# Editing an antibody Fv against F420H2 dehydrogenase subunit FpoO

The target, FpoO from unclassified Candidatus Methanoperedenaceae, possibly a single domain of it (residues unprefixed): MADCDLCGVGRPTLCPVKVHDPRVKTQYPAGTWRNLSEECLNSCYEANVSKIPSDAKKCDLCGTRDEAMYKVDVSVPTFGEPYSRAETRAICESCLAACEESYNRRQAEKEEGHHH

The starting Fv (heavy chain H:, light chain L:, each numbered sequentially): VH: EVQLVQSGAEVKKPGESLKISCKGSGYDFTVFRMHWVRQAPGQRLEWMGSIYAQLNKLAYNQKFKDRFVFSLDTSVSTAYLQISSLKAEDTAVYYCARLAGKDSDYWGQGTTVTVSS VL: DIQMTQSPSSVSASVGDRVTITCSASQGIDGAVNWYQQKPGKAPKLLIYHDKKLQSGVPSRFSGSGSGTDFTLTISSLQPEDFATYYCQYLDIDQTTFGGGTKLEIK

Predicted starting complex, target first:
């Protein structure tokens, strides 16, 4: 069980997304991995289609400050009822494109499983 | 090809209830929000709210928080709008819509509701 | 909540005219404005998204402009099929607001 890198919810299976974190660019020039719940991956996919702008300065996936940011809605766990609340994340254009790639891979995996 | 197909026109009396359906096809119904938009005769488009299955999220325009209930049945890719205690002012065309912008903006054909004594 | 004030409420114009419709937002909303065309008895049709980007299949005589709080839809040379009602829209991730509409009529 591992936690989603966007909302913190623990899931037995997460969807990998490769991002370019400027803080470790020298060590990892090909990029680094983030793990998203399927729910958060789907939210990122929708956000990459709608591209609703955010005023935030930093990307919540890769940490860049050098790109336009877009709003992504997520459900974050809380300690008491209702046990979760809606929050808005800010994701840069490059990371949304990476989420689209991961989403498409996930859909292809589901398609193969159905034909099994 | 993405389609949103709504249930047929309704003629109702004040105090009755109704439930409008909106069946989506040609896409993953659970990935995108479903929005509801109302338009009374000769009036502006009026956003009522949205529902998103992935996060169990409902968002209502505050004007429609009472008497209007959004729901989903993802097993049949169908969104529902239920209106209770109908009033004459509920006479309108009701649209379901996927408001995702650019080549992903899709509207149902509209459901005409007439509430009259 | 964001308020969208659209003006004028109606415009009377002739074929070939240049028409300008405006929307004012209650606060800055760059990149979040869409424009729709609606003909009687039909669902709205998206024309412009992200303030100024032309939707696929929409004629180039339509253009969007503006930033901050003030946004404009322009039809550069009005055609007979352009007589309709036009709406601006502020789109957020889980909610939206439509302007009051502008009815474009034959003069």
């Amino acid at each position: 069980m591992a936690d989603c890198d966007l909302c913190g919810v623990g899931r037995p299976t997460l969807c990998p997304v490769k991002v370019h974190d400027p803080r470790v660019k020298t060590q990892y020039p090909a990029g680094t991995w983030r793990n998203l719940s399927e729910e958060c991956l789907n939210s990122c996919y929708e956000a990459n289609v709608s591209k609703i702008p955010s005023d935030a300065k930093k990307c919540d996936l890769c940490g860049t400050r050098d790109e336009a940011m877009y709003k992504v809605d997520v459900s974050v766990p809380t300690f008491g009822e209702p046990y979760s609340r809606a929050e808005t994340r800010a994701i840069c254009e490059s990371c949304l494109a990476a989420c689209e790639e991961s989403y498409n891979r996930r859909q292809a995996e589901k398609e193969e499983g159905h034909h099994h | 090809e993405v389609q949103l197909v709504q249930s047929g026109a309704e003629v109702k009396k004040p105090g009755e209830s109704l439930k409008i359906s909106c069946k989506g096809s040609g896409y993953d119904f659970t990935v995108f929000r479903m929005h509801w938009v109302r338009q009374a005769p000769g009036q502006r488009l009026e956003w009522m709210g949205s529902i998103y299955a992935q996060l169990n999220k409902l968002a209502y325009n505050q004007k429609f928080k009472d008497r209007f209930v959004f729901s989903l049945d993802t097993s049949v890719s169908t969104a529902y709008l239920q209106i209770s205690s109908l009033k004459a002012e509920d006479t309108a065309v009701y649209y379901c819509a996927r408001l995702a912008g650019k080549d992903s903006d899709y509207w149902g054909q509209g459901t005409t509701v007439t509430v009259s004594s | 909540d964001i308020q969208m004030t659209q003006s004028p409420s109606s415009v009377s114009a002739s074929v070939g005219d240049r028409v300008t419709i405006t929307c004012s937002a209650s606060q800055g909303i760059d990149g979040a404005v869409n424009w729709y065309q609606q003909k009687p008895g039909k669902a709205p049709k998206l024309l412009i998204y992200h303030d100024k980007k032309l939707q696929s299949g929409v004629p180039s005589r339509f253009s969007g402009s503006g930033s901050g709080t003030d946004f404009t839809l322009t039809i550069s040379s009005l055609q007979p099929e352009d007589f309709a009602t036009y709406y601006c829209q502020y789109l957020d991730i889980d909610q939206t607001t439509f302007g009051g509409g502008t009815k474009l009529e034959i003069k």

Every structure and effect described here comes from computational prediction, and none has been measured.

## Trial 1: H:L55→V

H:L55, in CDR-H2, lies against the target strand at D73, V74 and S75. Valine is predicted to be strongly deleterious, and the complex can no longer be modelled with confidence. Covering this strand probably takes leucine's combination of reach and nonpolar surface.

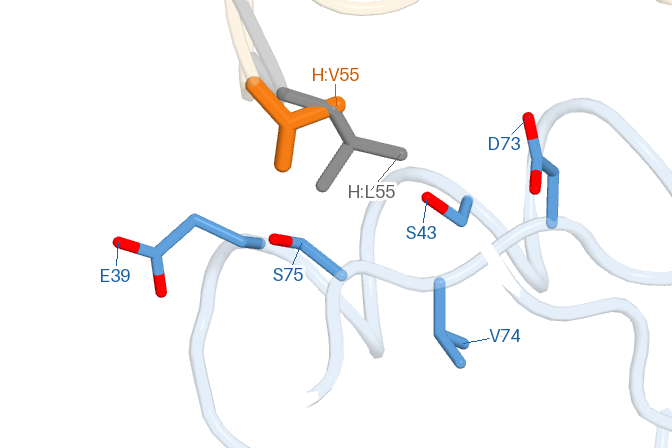
H:L55→V overlaid on the incumbent's pose near D73, V74 and S75, with the old side chain gray, the new one orange and target residues blue. Throughout, dashed lines are the polar contacts of just the one model drawn; the text follows the consensus of the predictions, so the two can differ.

## Trial 2: L:T96→V

L:T96, in CDR-L3, makes no consistent contact with the target. The variant ranks far lower, with no reliable binding mode. The contacts do not explain this, although the lost hydroxyl might help shape the loop.

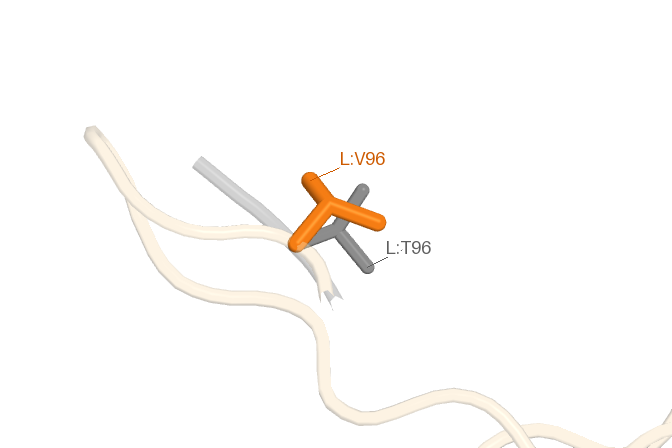
L:T96→V overlaid on the incumbent's pose, with no target residue near enough to draw.

## Trial 3: H:V31→D

H:V31, in CDR-H1, rests on N42 in a target helix. Aspartate is predicted to be highly deleterious and leaves the Fv's placement uncertain. The site plausibly needs valine's nonpolar bulk, which a carboxylate cannot supply.

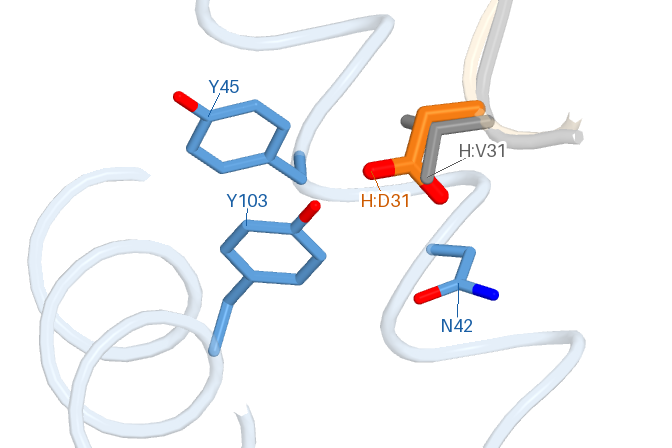
H:V31→D overlaid on the incumbent's pose near N42, Y45 and Y103.

## Trial 4: H:R33→Q

H:R33, in CDR-H1, forms a salt bridge with D73. With glutamine the design ranks much lower, and no dependable complex emerges. A shorter, uncharged side chain cannot form that ion pair, which is the likely cost.

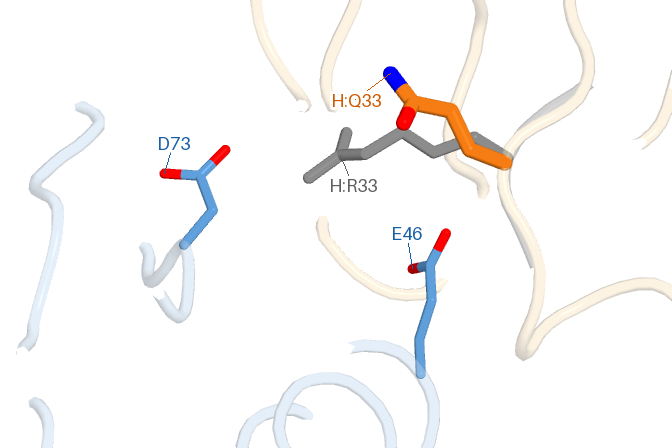
H:R33→Q overlaid on the incumbent's pose near E46 and D73.

## Trial 5: L:H50→E

L:H50, in CDR-L2, packs against the target loop residue K51 and hydrogen-bonds to its backbone. The edit is predicted to be severely deleterious, and the docking becomes unreliable. A nearby lysine might seem to invite an acid, but histidine's flat ring and ability to donate a hydrogen bond may matter more.

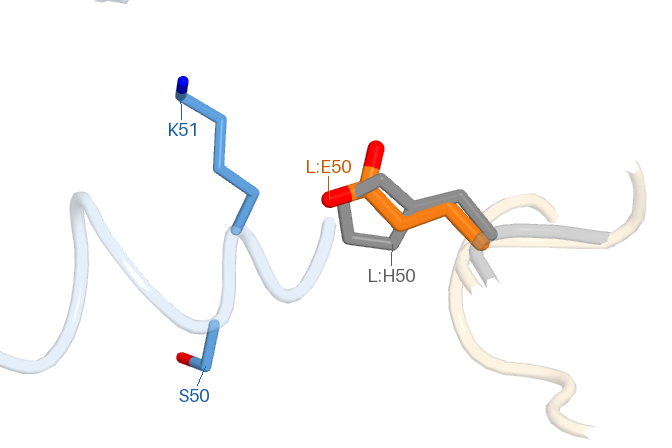
L:H50→E overlaid on the incumbent's pose near S50 and K51.

## Trial 6: H:A100→G

H:A100, in CDR-H3, only grazes V49 and S50. Glycine ranks far lower and gives no credible arrangement of the partners. So light a contact hardly accounts for this; glycine's flexibility may unsettle the loop.

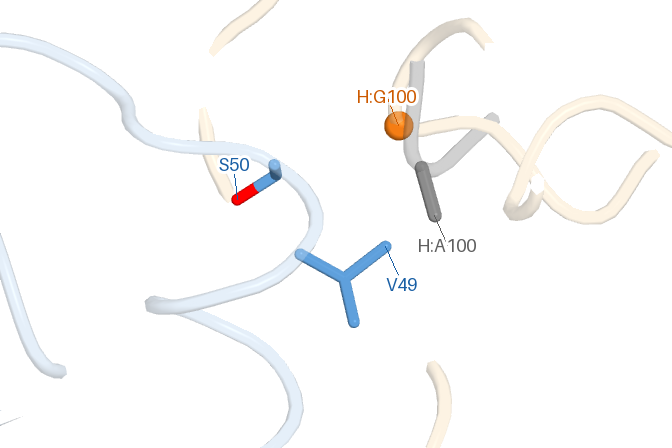
H:A100→G overlaid on the incumbent's pose near V49 and S50.

## Trial 7: H:L55→Q

This edit returns to the leucine covering D73, V74 and S75. Glutamine is predicted to be strongly deleterious, with no trustworthy pose. Valine is nonpolar but short, and glutamine is long but polar, so the two results suggest that both length and hydrophobicity matter.

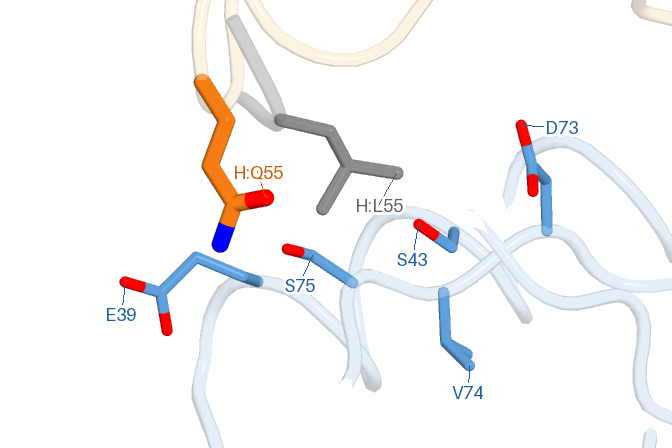
H:L55→Q overlaid on the incumbent's pose near D73, V74 and S75.

## Trial 8: L:Y90→D

L:Y90, in CDR-L3, has only a glancing contact with K71. The aspartate variant ranks much lower and cannot be placed with confidence. Target contacts explain little here, but the aromatic ring may support the Fv's own structure.

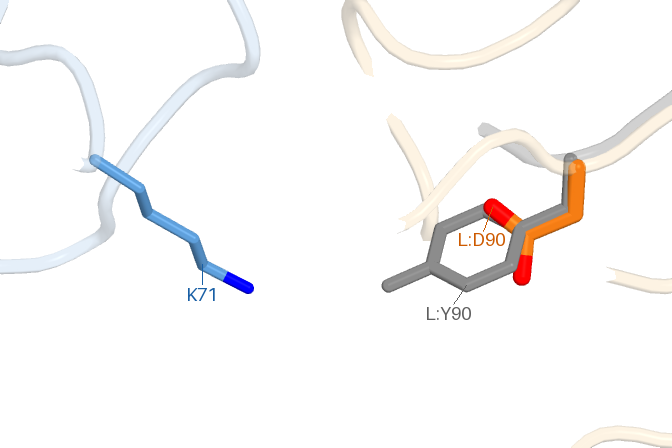
L:Y90→D overlaid on the incumbent's pose near K71.

## Trial 9: H:D28→W

H:D28, in CDR-H1, just brushes Y103. Tryptophan is predicted to be beneficial, and this variant becomes the incumbent. The new ring packs against Q107, on the same helix as Y103. Elsewhere, H:Q54 gains contact with E39, while H:Y52 loses its hydrogen bond to S43. The large indole probably helps by covering surface that aspartate cannot reach.

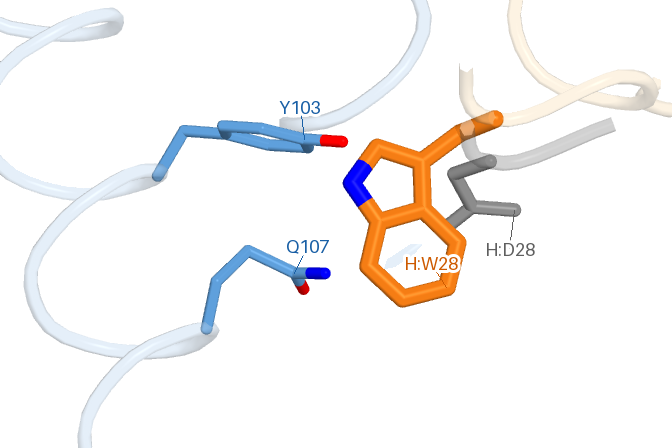
H:D28→W beside Y103 and Q107.

## Trial 10: L:D92→R

L:D92, in CDR-L3, pairs with K71 in a salt bridge. Against the new incumbent, arginine ranks far lower, and no clear binding mode remains. The charge reversal presumably turns attraction to the lysine into repulsion.

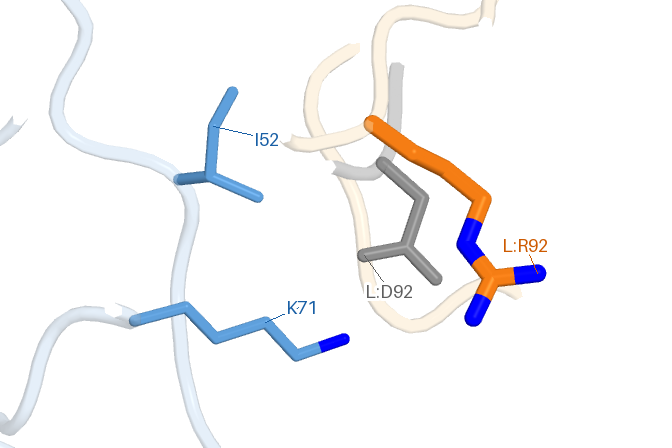
L:D92→R beside I52 and K71.

## Trial 11: H:V31→A

The valine that rests on N42 is now trimmed to alanine. The predicted effect is severely deleterious, and the modelled complex is unreliable. Because alanine adds no charge, this result and the aspartate result together point to lost packing as a shared cause.

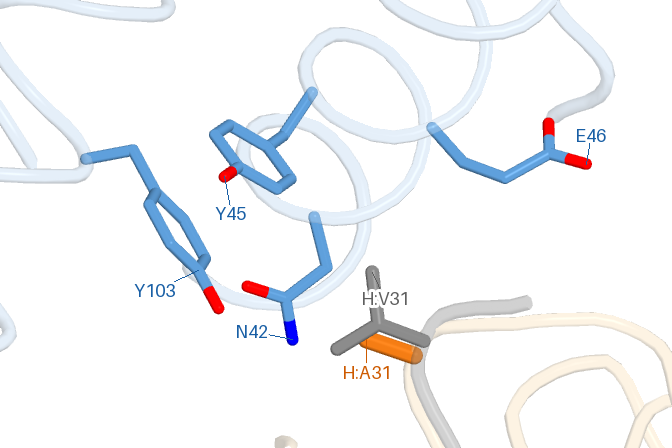
H:V31→A beside N42, Y45, E46 and Y103.

## Trial 12: H:Y52→Q

In the incumbent, H:Y52 of CDR-H2 only skims N42, S43 and E46. Glutamine is predicted to be roughly neutral and is not carried forward. It makes no lasting target contact, but H:W28 gains a hydrogen bond to Y103, H:Q54 gains one to S43, and H:L55 packs against E39. Either the tyrosine contributes little in this design or these adjustments offset its loss.

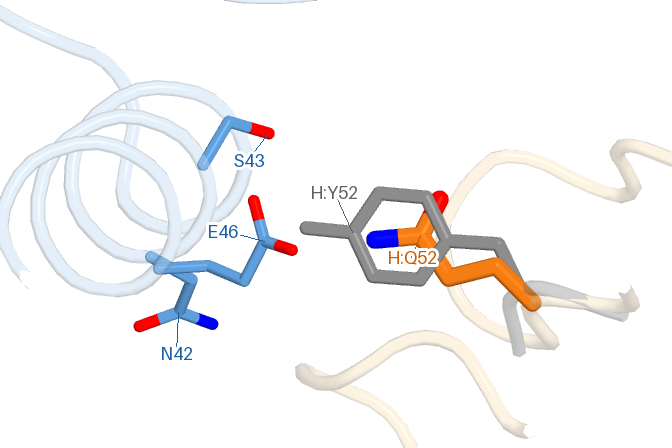
H:Y52→Q beside N42, S43 and E46.

## Trial 13: H:R33→L

H:R33 now forms salt bridges with both E46 and D73. Leucine ranks much lower, leaving the Fv without a convincing position on the target. Neither a polar nor a nonpolar uncharged residue has substituted for arginine, which suggests that this acidic patch needs a positive charge.

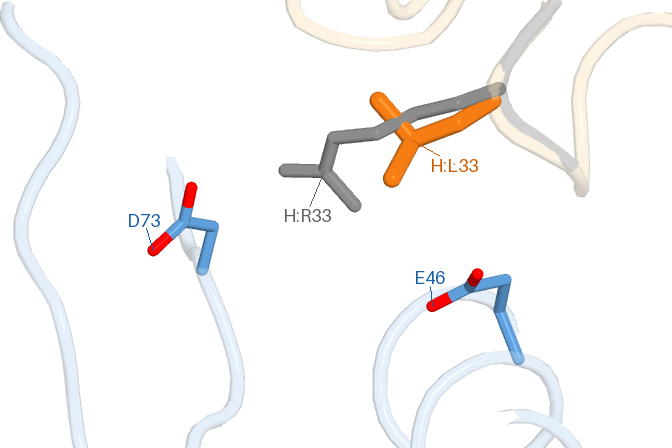
H:R33→L beside E46 and D73.

## Trial 14: H:F32→Y

H:F32, in CDR-H1, nestles against Y45, E46 and V49 on the target helix. Tyrosine is predicted to be deleterious, so phenylalanine stays. The ring keeps E46 and V49 but loses Y45, while H:A100 gains a backbone-to-backbone hydrogen bond with S50. The added hydroxyl may fit poorly in this largely nonpolar site and shift the ring away from Y45.

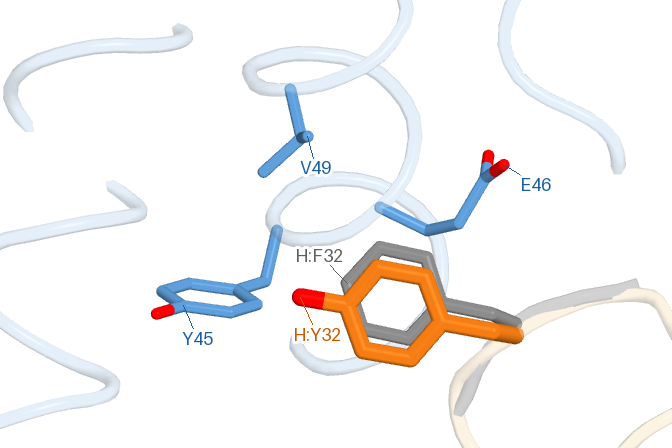
H:F32→Y beside Y45, E46 and V49.

## Trial 15: L:I93→E

L:I93, in CDR-L3, packs against I52, K71 and D73. The glutamate variant ranks far lower, and its docking is uncertain. Any attraction to K71 is probably outweighed by the loss of nonpolar packing and by placing another acid near D73.

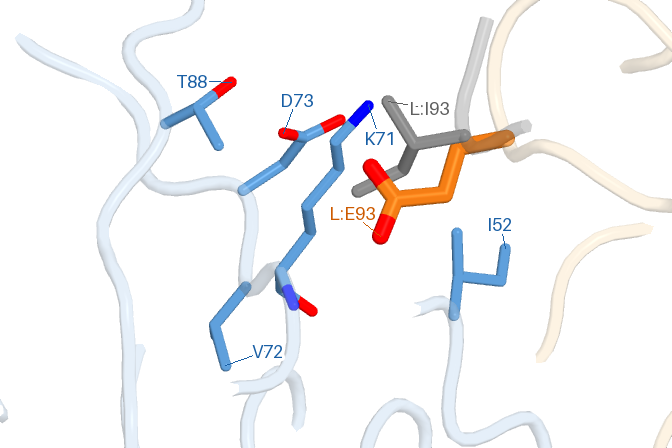
L:I93→E beside I52, K71, V72, D73 and T88.

## Trial 16: H:Q54→N

H:Q54, in CDR-H2, lies against E39 and N42 and hydrogen-bonds to N42. Asparagine is predicted to be strongly beneficial, and the variant becomes the incumbent. It keeps those contacts and adds hydrogen bonds to S43 and the backbone of E39. H:R33 also gains packing and a backbone hydrogen bond with E46, and H:Y52 hydrogen-bonds to E46 as well. With one methylene fewer, the amide seems to meet several partners at once and let its neighbours settle closer to the helix.

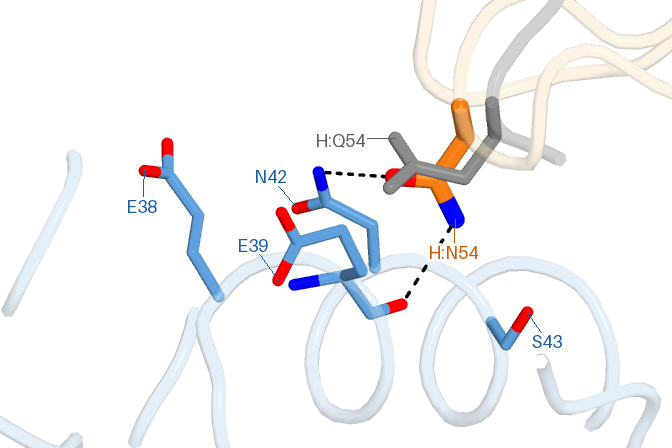
H:Q54→N beside E38, E39, N42 and S43.

## The final design

The best design carries H:D28→W and H:Q54→N. It ranks far higher than the starting Fv, and its interface is predicted with confidence.

Its sequence is: VH: EVQLVQSGAEVKKPGESLKISCKGSGYWFTVFRMHWVRQAPGQRLEWMGSIYANLNKLAYNQKFKDRFVFSLDTSVSTAYLQISSLKAEDTAVYYCARLAGKDSDYWGQGTTVTVSS VL: DIQMTQSPSSVSASVGDRVTITCSASQGIDGAVNWYQQKPGKAPKLLIYHDKKLQSGVPSRFSGSGSGTDFTLTISSLQPEDFATYYCQYLDIDQTTFGGGTKLEIK

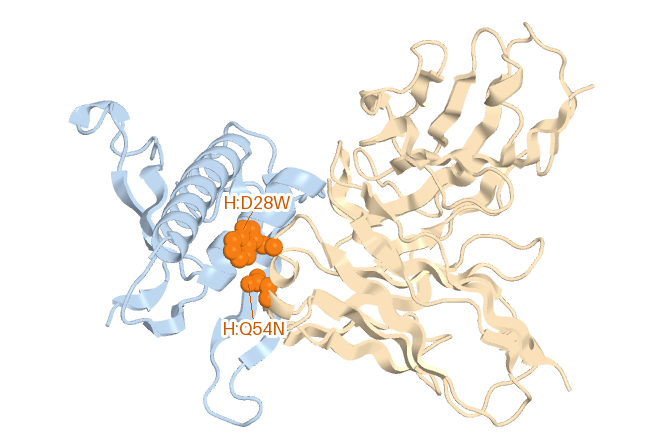
The whole final complex, with the target pale blue, the binder pale orange and the side chains that differ from the start as orange spheres.

## What FpoO wants from a binder

Along the target helix from E39 to S50, the predictions favor a short amide at H:54, valine at H:31 and phenylalanine at H:32. Tryptophan at H:28 extends this surface to Q107. H:Y52 appears replaceable, although that trial precedes its hydrogen bond to E46.

On the strand from K71 to S75, they favor complementary charges flanked by nonpolar packing: arginine at H:33 spanning D73 and E46, aspartate at L:92 facing K71, leucine at H:55 and isoleucine at L:93. H:K57 also pairs with D73, but is untested. At S50 and K51, histidine at L:50 is preferred to an acid.

The predictions disfavor removing or reversing the paired charges, and shrinking the packing residues or making them polar. They also favor keeping L:Y90, L:T96 and H:A100, which shows that a residue with few target contacts is not necessarily free to change.